Scientist: The target is an XRE family transcriptional regulator: MRIRTVQEWEIELGDSLRTLRLHRNLDQATLAARAGISVRSLRNLESGNGSSLHTLIEVVRTLGRESWLELIAPIPTINPVMMTRHAIPRQRASKPRRKPPSQAT

The starting nanobody, numbered sequentially along its chain: QVQLQESGGGLVQAGGSLRLSCVASGRTSNLHAMVWFRQAPGKERKFVAAIIGGLIAYAESVKGRFTISRDNAKNTVHLQMNSLKPEDTAVYYCHSEDRDDGNQYWGKGTQVTVSS

Colleague: All structures and binding outcomes here come from computation, not measurement.

Scientist: In which direction does tyrosine in place of the nanobody's His32 push binding?

Colleague: Sharply downward, by prediction. This CDR1 histidine rests against the target's Ile11 and Asp15, hydrogen-bonding to the latter. The mutant finds no reliable pose, perhaps because tyrosine is too long to keep that bond.

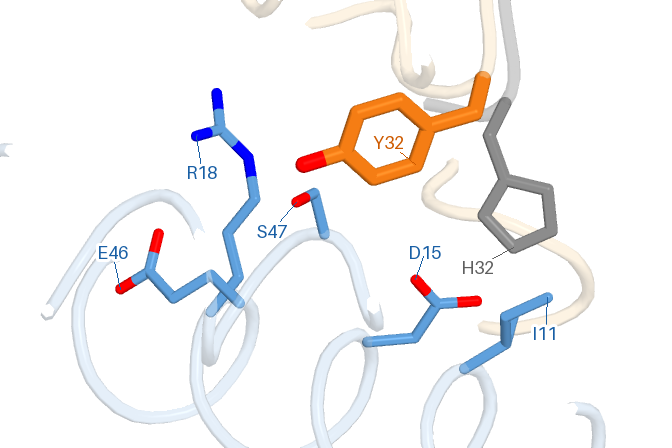
Tyrosine in place of His32 near target Ile11 and Asp15, with the old side chain gray, the new orange and the target blue. These views use one predicted model apiece and draw its polar contacts as dashes; the description keeps to bonds found in a majority of the models.

Scientist: Are serine in place of Ala57 and lysine in place of Arg99 likely to harm binding?

Colleague: No, likely beneficial, so this mutant becomes the template. Ser57 in CDR2 only grazes the target. In CDR3, Lys99 gives up arginine's salt bridge to target Asp15 but gains a backbone hydrogen bond to Arg18, while the nanobody's Glu97 adds a salt bridge to target Arg21. Neither mutation can be credited alone.

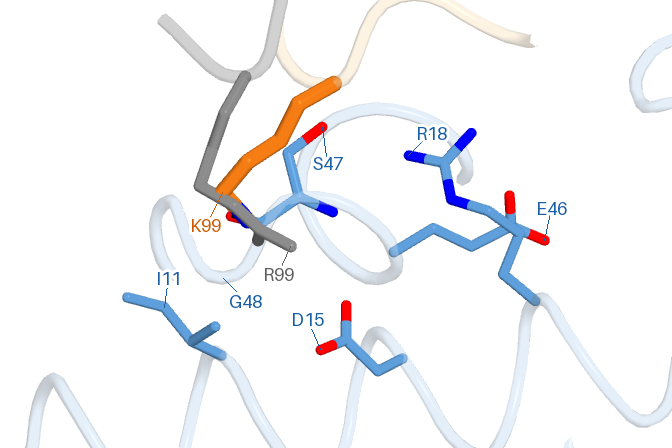
Lysine in place of Arg99, near target Asp15, Arg18 and Ser47.

Scientist: Is binding enhanced by tyrosine in place of both Val35 and Leu55?

Colleague: No, predicted binding is greatly diminished, with no dependable pose. Val35 in CDR1 brushes target Leu22, and Leu55 in CDR2 lies against target Asp15 and Ser16. Either ring may be too bulky.

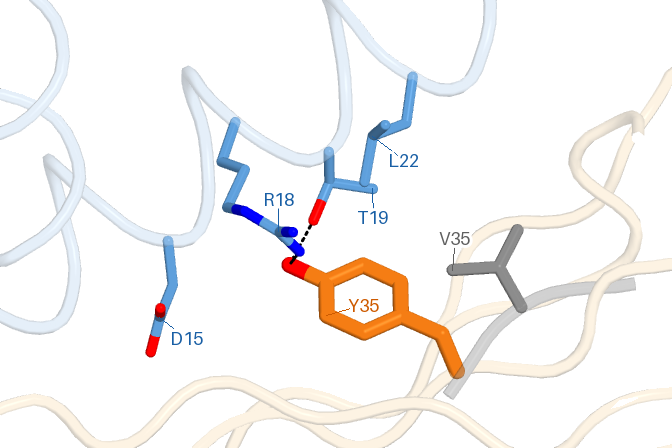
Tyrosine in place of Val35, near target Thr19 and Leu22.

Scientist: Which way does binding go with phenylalanine in place of Leu55, tryptophan in place of Tyr58 and arginine in place of Gly102?

Colleague: Downward, in the model. Phe55 loses leucine's packing, Trp58 only skims target His23 as tyrosine did, and Arg102 in CDR3 makes no lasting contact. The lost packing is one plausible cause.

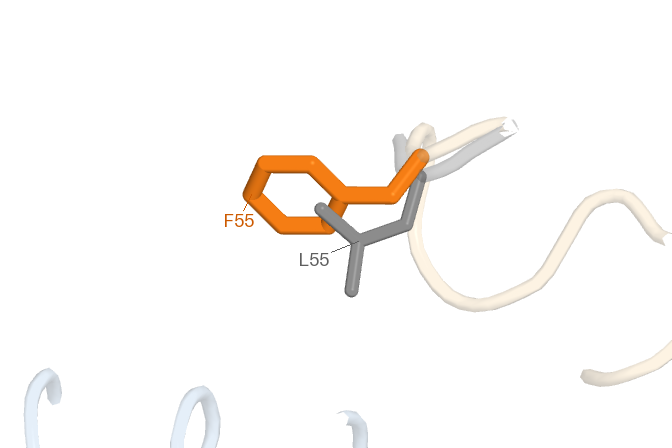
Phenylalanine in place of Leu55, the old binder overlaid on the new pose, with no target residue close enough to draw.

Scientist: Are glycine in place of Ala59 and arginine in place of Glu97 likely to be harmful?

Colleague: Yes, likely very harmful; no trustworthy pose emerges. Ala59 hardly meets the target, but Glu97 pairs with target Arg18 and Arg21, which would presumably repel another arginine.

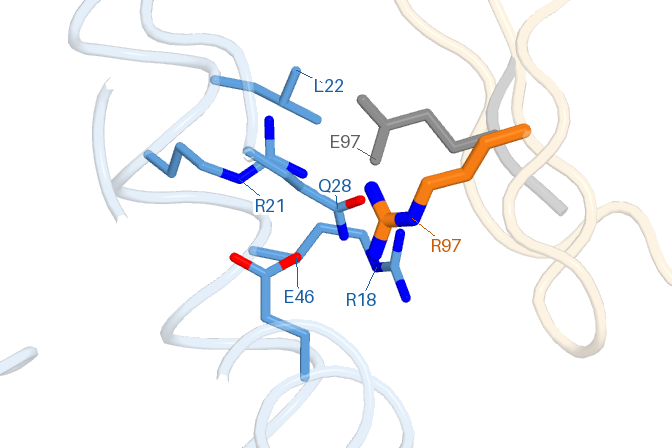
Arginine in place of Glu97, overlaid on the template's pose near target Arg18 and Arg21.

Scientist: Does binding improve with tyrosine in place of Ser57, isoleucine in place of Lys99 and glutamate in place of Gly102?

Colleague: No, it is predicted to fall steeply, with no settled pose. Isoleucine cannot reproduce lysine's side-chain hydrogen bond to the backbone of target Ser47, though added bulk at the other positions could also matter.

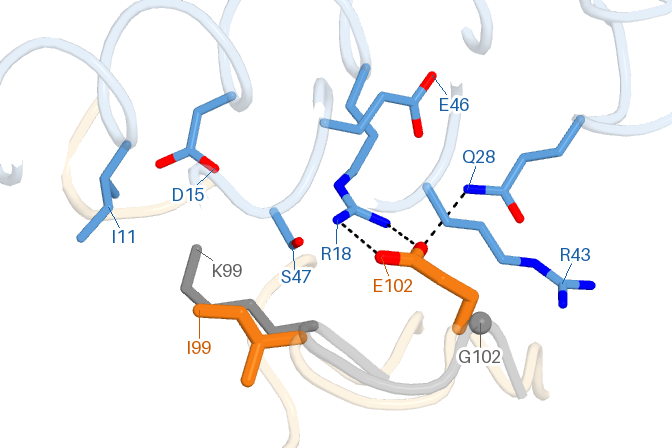
Glutamate in place of Gly102 and isoleucine in place of Lys99, near target Arg43 and Ser47.

Scientist: Where does threonine in place of Ile52 send binding?

Colleague: Far downward, as modelled, leaving the pose uncertain. This CDR2 isoleucine packs against the target's Asp15, Arg18 and Thr19, and a hydroxyl may suit that spot poorly.

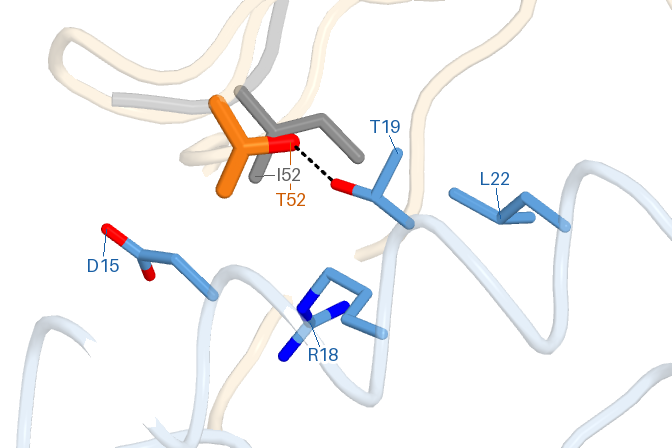
Threonine in place of Ile52, near target Asp15, Arg18 and Thr19.

Scientist: Is leucine in place of Asp100 likely to hurt?

Colleague: Yes, it likely weakens binding. This CDR3 aspartate sits lightly by target Ser47 and Asn49, whereas leucine holds no contact. Neighbouring Lys99 also loses its bond to target Arg18, suggesting that aspartate helps position the loop.

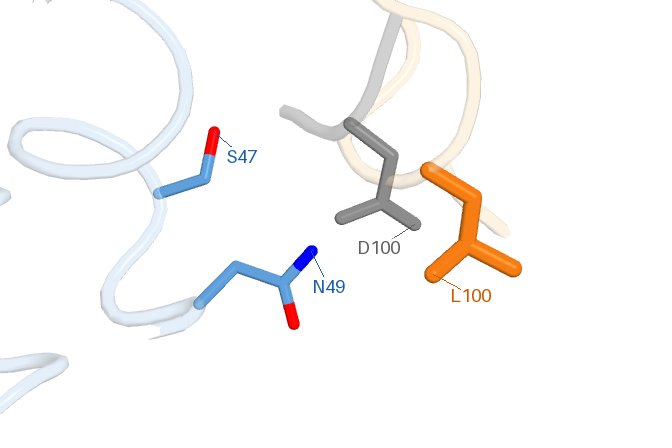
Leucine in place of Asp100, near target Ser47 and Asn49.

Scientist: Is binding enhanced by arginine in place of Ser57, tyrosine in place of Asp101 and asparagine in place of Gly102?

Colleague: No, computed binding is diminished. Arg57 now packs against target Thr19 and His23, and Asn102 hydrogen-bonds to target Arg18 and Gln28. But Tyr101 loses aspartate's faint contact with target Arg43, and Lys99 again lets go of Arg18. New contacts need not mean a gain.

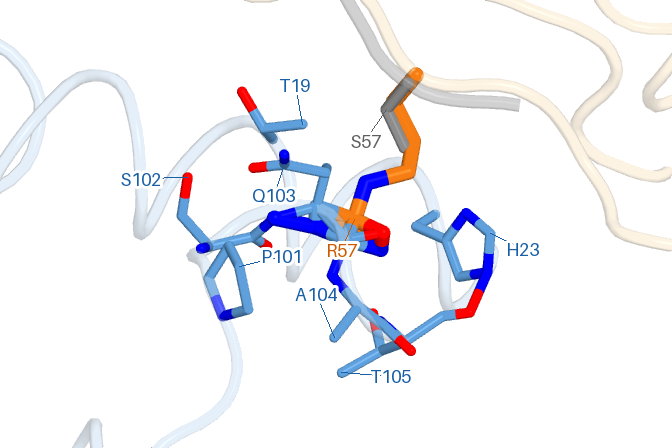
Arginine in place of Ser57, near target Thr19 and His23.

Scientist: In which direction do serine in place of Gly53, valine in place of Glu97 and asparagine in place of Asp98 push binding?

Colleague: Strongly downward, by prediction, with no credible pose. Gly53 and Asp98 only brush target Asp15 and Arg18, respectively, so losing Glu97's salt bridges is the likeliest cause.

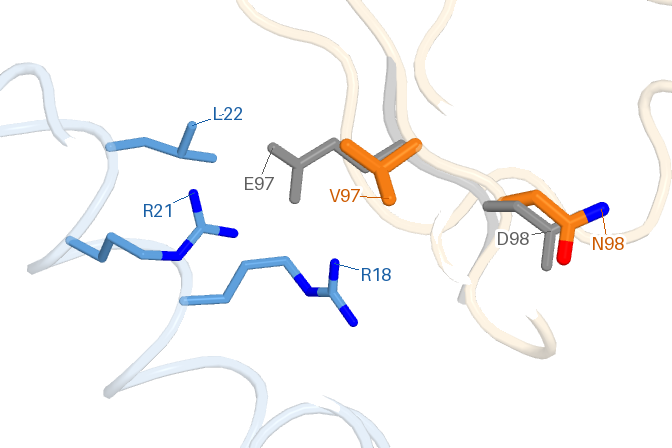
Valine in place of Glu97 and asparagine in place of Asp98, overlaid on the template's pose near target Arg18 and Arg21.

Scientist: Is valine in place of Ile52 likely to be harmful?

Colleague: No, likely very beneficial, and this is the new template. Valine keeps isoleucine's contacts, while Val35 now packs against target Leu22 and Asp98 gains a backbone hydrogen bond to target Arg18. Trimming a carbon while staying nonpolar may let the surfaces settle closer.

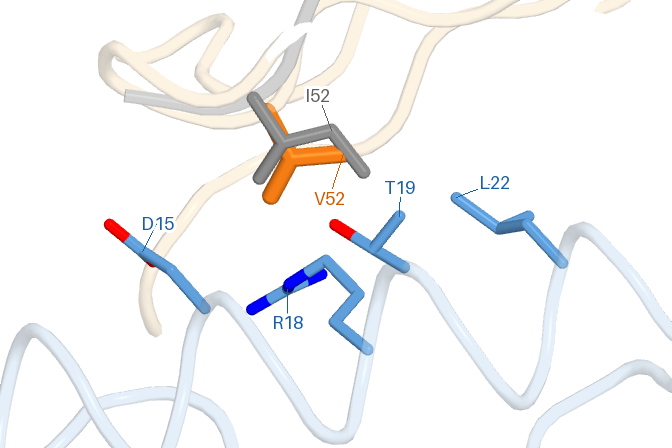
Valine in place of Ile52, near target Asp15, Arg18 and Thr19.

Scientist: Is binding enhanced by asparagine in place of Met34, isoleucine in place of Leu55 and glutamate in place of Asp98?

Colleague: Yes, predicted binding is enhanced, and all three join the template. Ile55 packs against target Asp15 and Ser16, where leucine now reaches only Ser16. Glu98 keeps the backbone bond, and position 34 stays off the interface. Better packing may explain it, but no mutation is isolated.

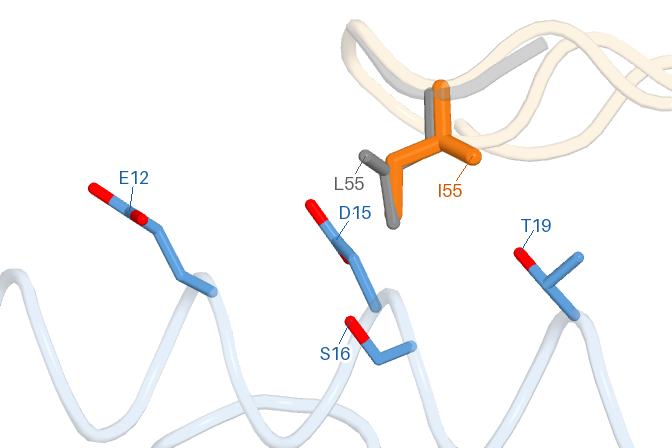
Isoleucine in place of Leu55, near target Asp15 and Ser16.

Scientist: Which way do leucine in place of His32, leucine in place of Ser57 and lysine in place of Glu97 move binding?

Colleague: Steeply downward in the model, without a convincing pose. The leucines cannot keep the hydrogen bonds to target Asp15 and His23, the latter now made by Ser57, and lysine brings positive charge toward the target's arginines.

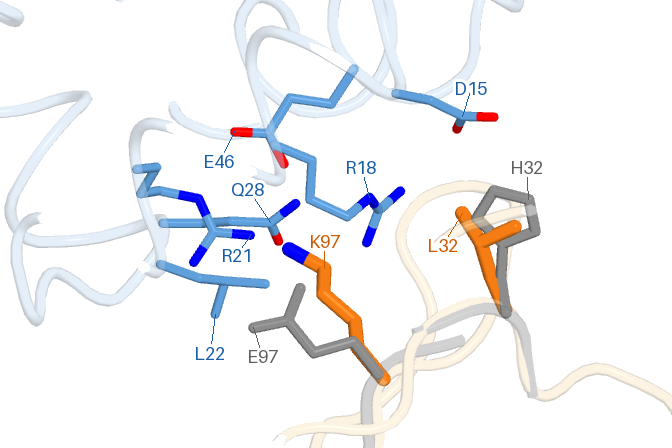
Lysine in place of Glu97 and leucine in place of His32, overlaid on the template's pose near target Asp15, Arg18 and Arg21.

Scientist: Are glutamine in place of Glu97 and alanine in place of Gly102 likely to do harm?

Colleague: Yes, likely severe harm, and the pose is unresolved. Glutamine has glutamate's shape but cannot form its salt bridges, suggesting that charge matters, though alanine may also restrict the loop.

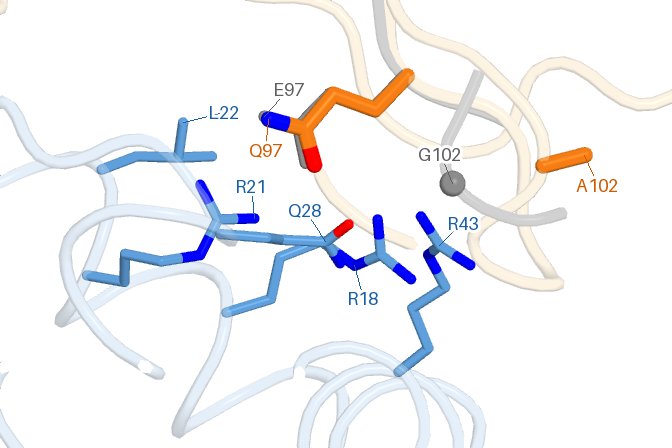
Glutamine in place of Glu97 and alanine in place of Gly102, overlaid on the template's pose near target Arg18, Arg21 and Arg43.

Scientist: Does tryptophan in place of Glu97 enhance binding?

Colleague: No, it is expected to diminish it greatly. The ring lies against target Arg18 and Leu22, but the salt bridges vanish, the pose shifts, and Val52 and Ile55 lose some packing. Bulk apparently cannot replace the charge.

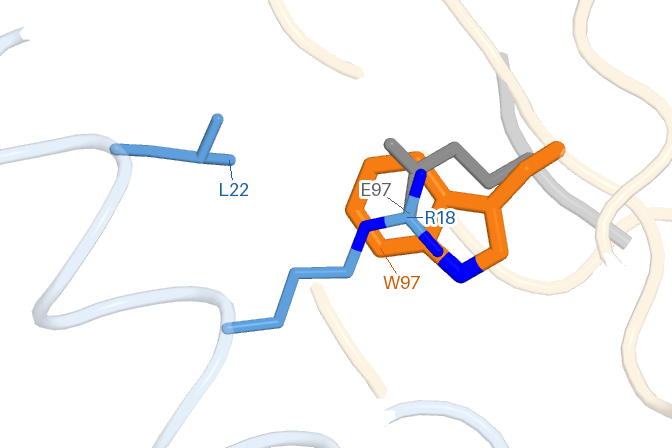
Tryptophan in place of Glu97, the old binder overlaid on the new pose near target Arg18 and Leu22.

Scientist: Where do glycine in place of Ser57 and glutamate in place of Lys99 push binding?

Colleague: Downward, as computed. Glycine gives up serine's hydrogen bond and packing with target His23. Glu99 keeps the backbone bond to target Arg18 but loses those to Ser47. Either loss could be responsible.

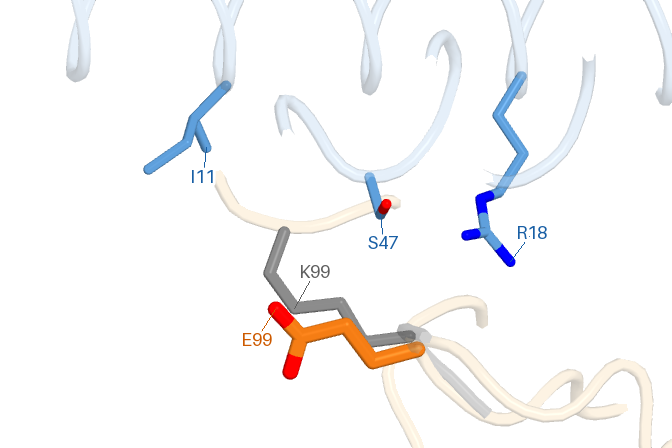
Glutamate in place of Lys99, near target Arg18 and Ser47.

Scientist: Is glutamate in place of Asp101 likely to be harmful?

Colleague: No, likely neutral, so the template stays. Both acids merely graze target Arg43, and the extra length seems to change little.

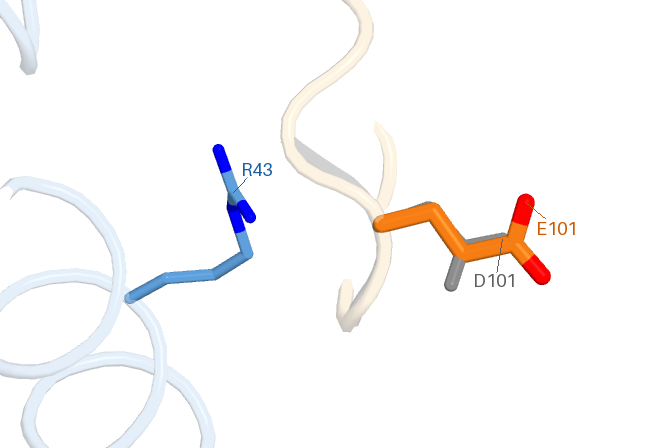
Glutamate in place of Asp101, near target Arg43.

Scientist: Is binding enhanced by threonine in place of Val52 and arginine in place of Lys99?

Colleague: No, modelled binding is diminished. Thr52 hydrogen-bonds to target Thr19 but no longer packs against it or Arg18, and Arg99 regains the salt bridge to target Asp15. The new polar contacts seemingly fail to repay the lost packing, consistent with threonine's earlier result.

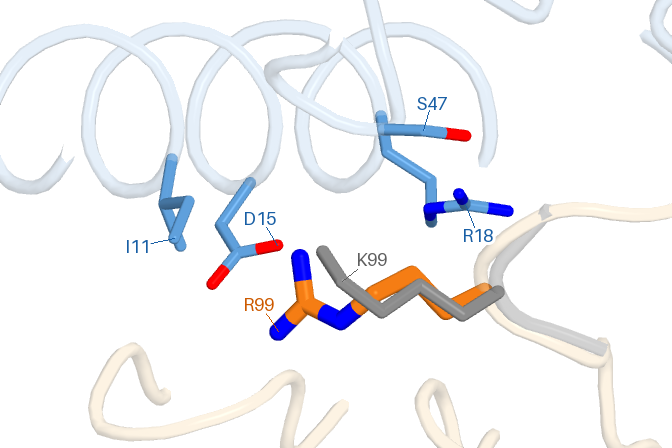
Arginine in place of Lys99, near target Asp15, Arg18 and Ser47.

Scientist: Which design is best overall?

Colleague: The template with Asn34, Val52, Ile55, Ser57, Glu98 and Lys99, predicted to bind far better than the start, with a confidently modelled interface: QVQLQESGGGLVQAGGSLRLSCVASGRTSNLHANVWFRQAPGKERKFVAAIVGGIISYAESVKGRFTISRDNAKNTVHLQMNSLKPEDTAVYYCHSEEKDDGNQYWGKGTQVTVSS

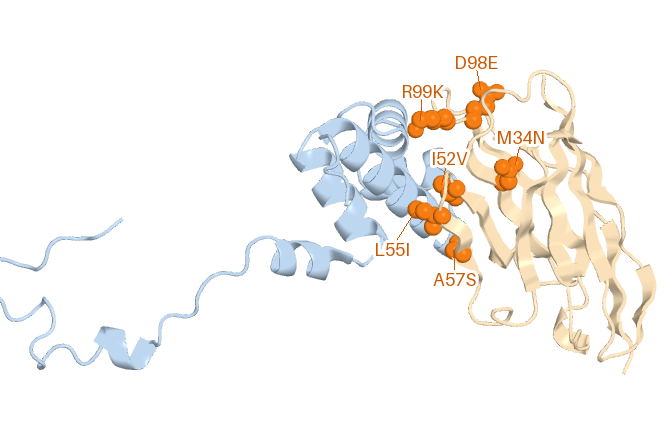
The whole final complex, target pale blue and nanobody pale orange, with side chains that differ from the start as orange spheres.

Scientist: What does this target want from a binder?

Colleague: The predictions favor glutamate at nanobody position 97, facing target Arg18 and Arg21, and compact nonpolar side chains along that helix: Val52 against Asp15, Arg18 and Thr19, and Ile55 against Asp15 and Ser16. The nanobody's Val35 and framework Phe37 and Phe47 cover target Leu22.

Around these, they favor hydrogen-bonding side chains: His32 to target Asp15, Ser57 to His23, Lys99 to the Ser47 backbone and Asp100 to Asn49. The evidence for positions 55, 57 and 99 comes only from combined mutations.

They disfavor losing the negative charge at 97, threonine at 52, tyrosine at 32, leucine at 100 and, less certainly, aromatic rings at 35 or 55.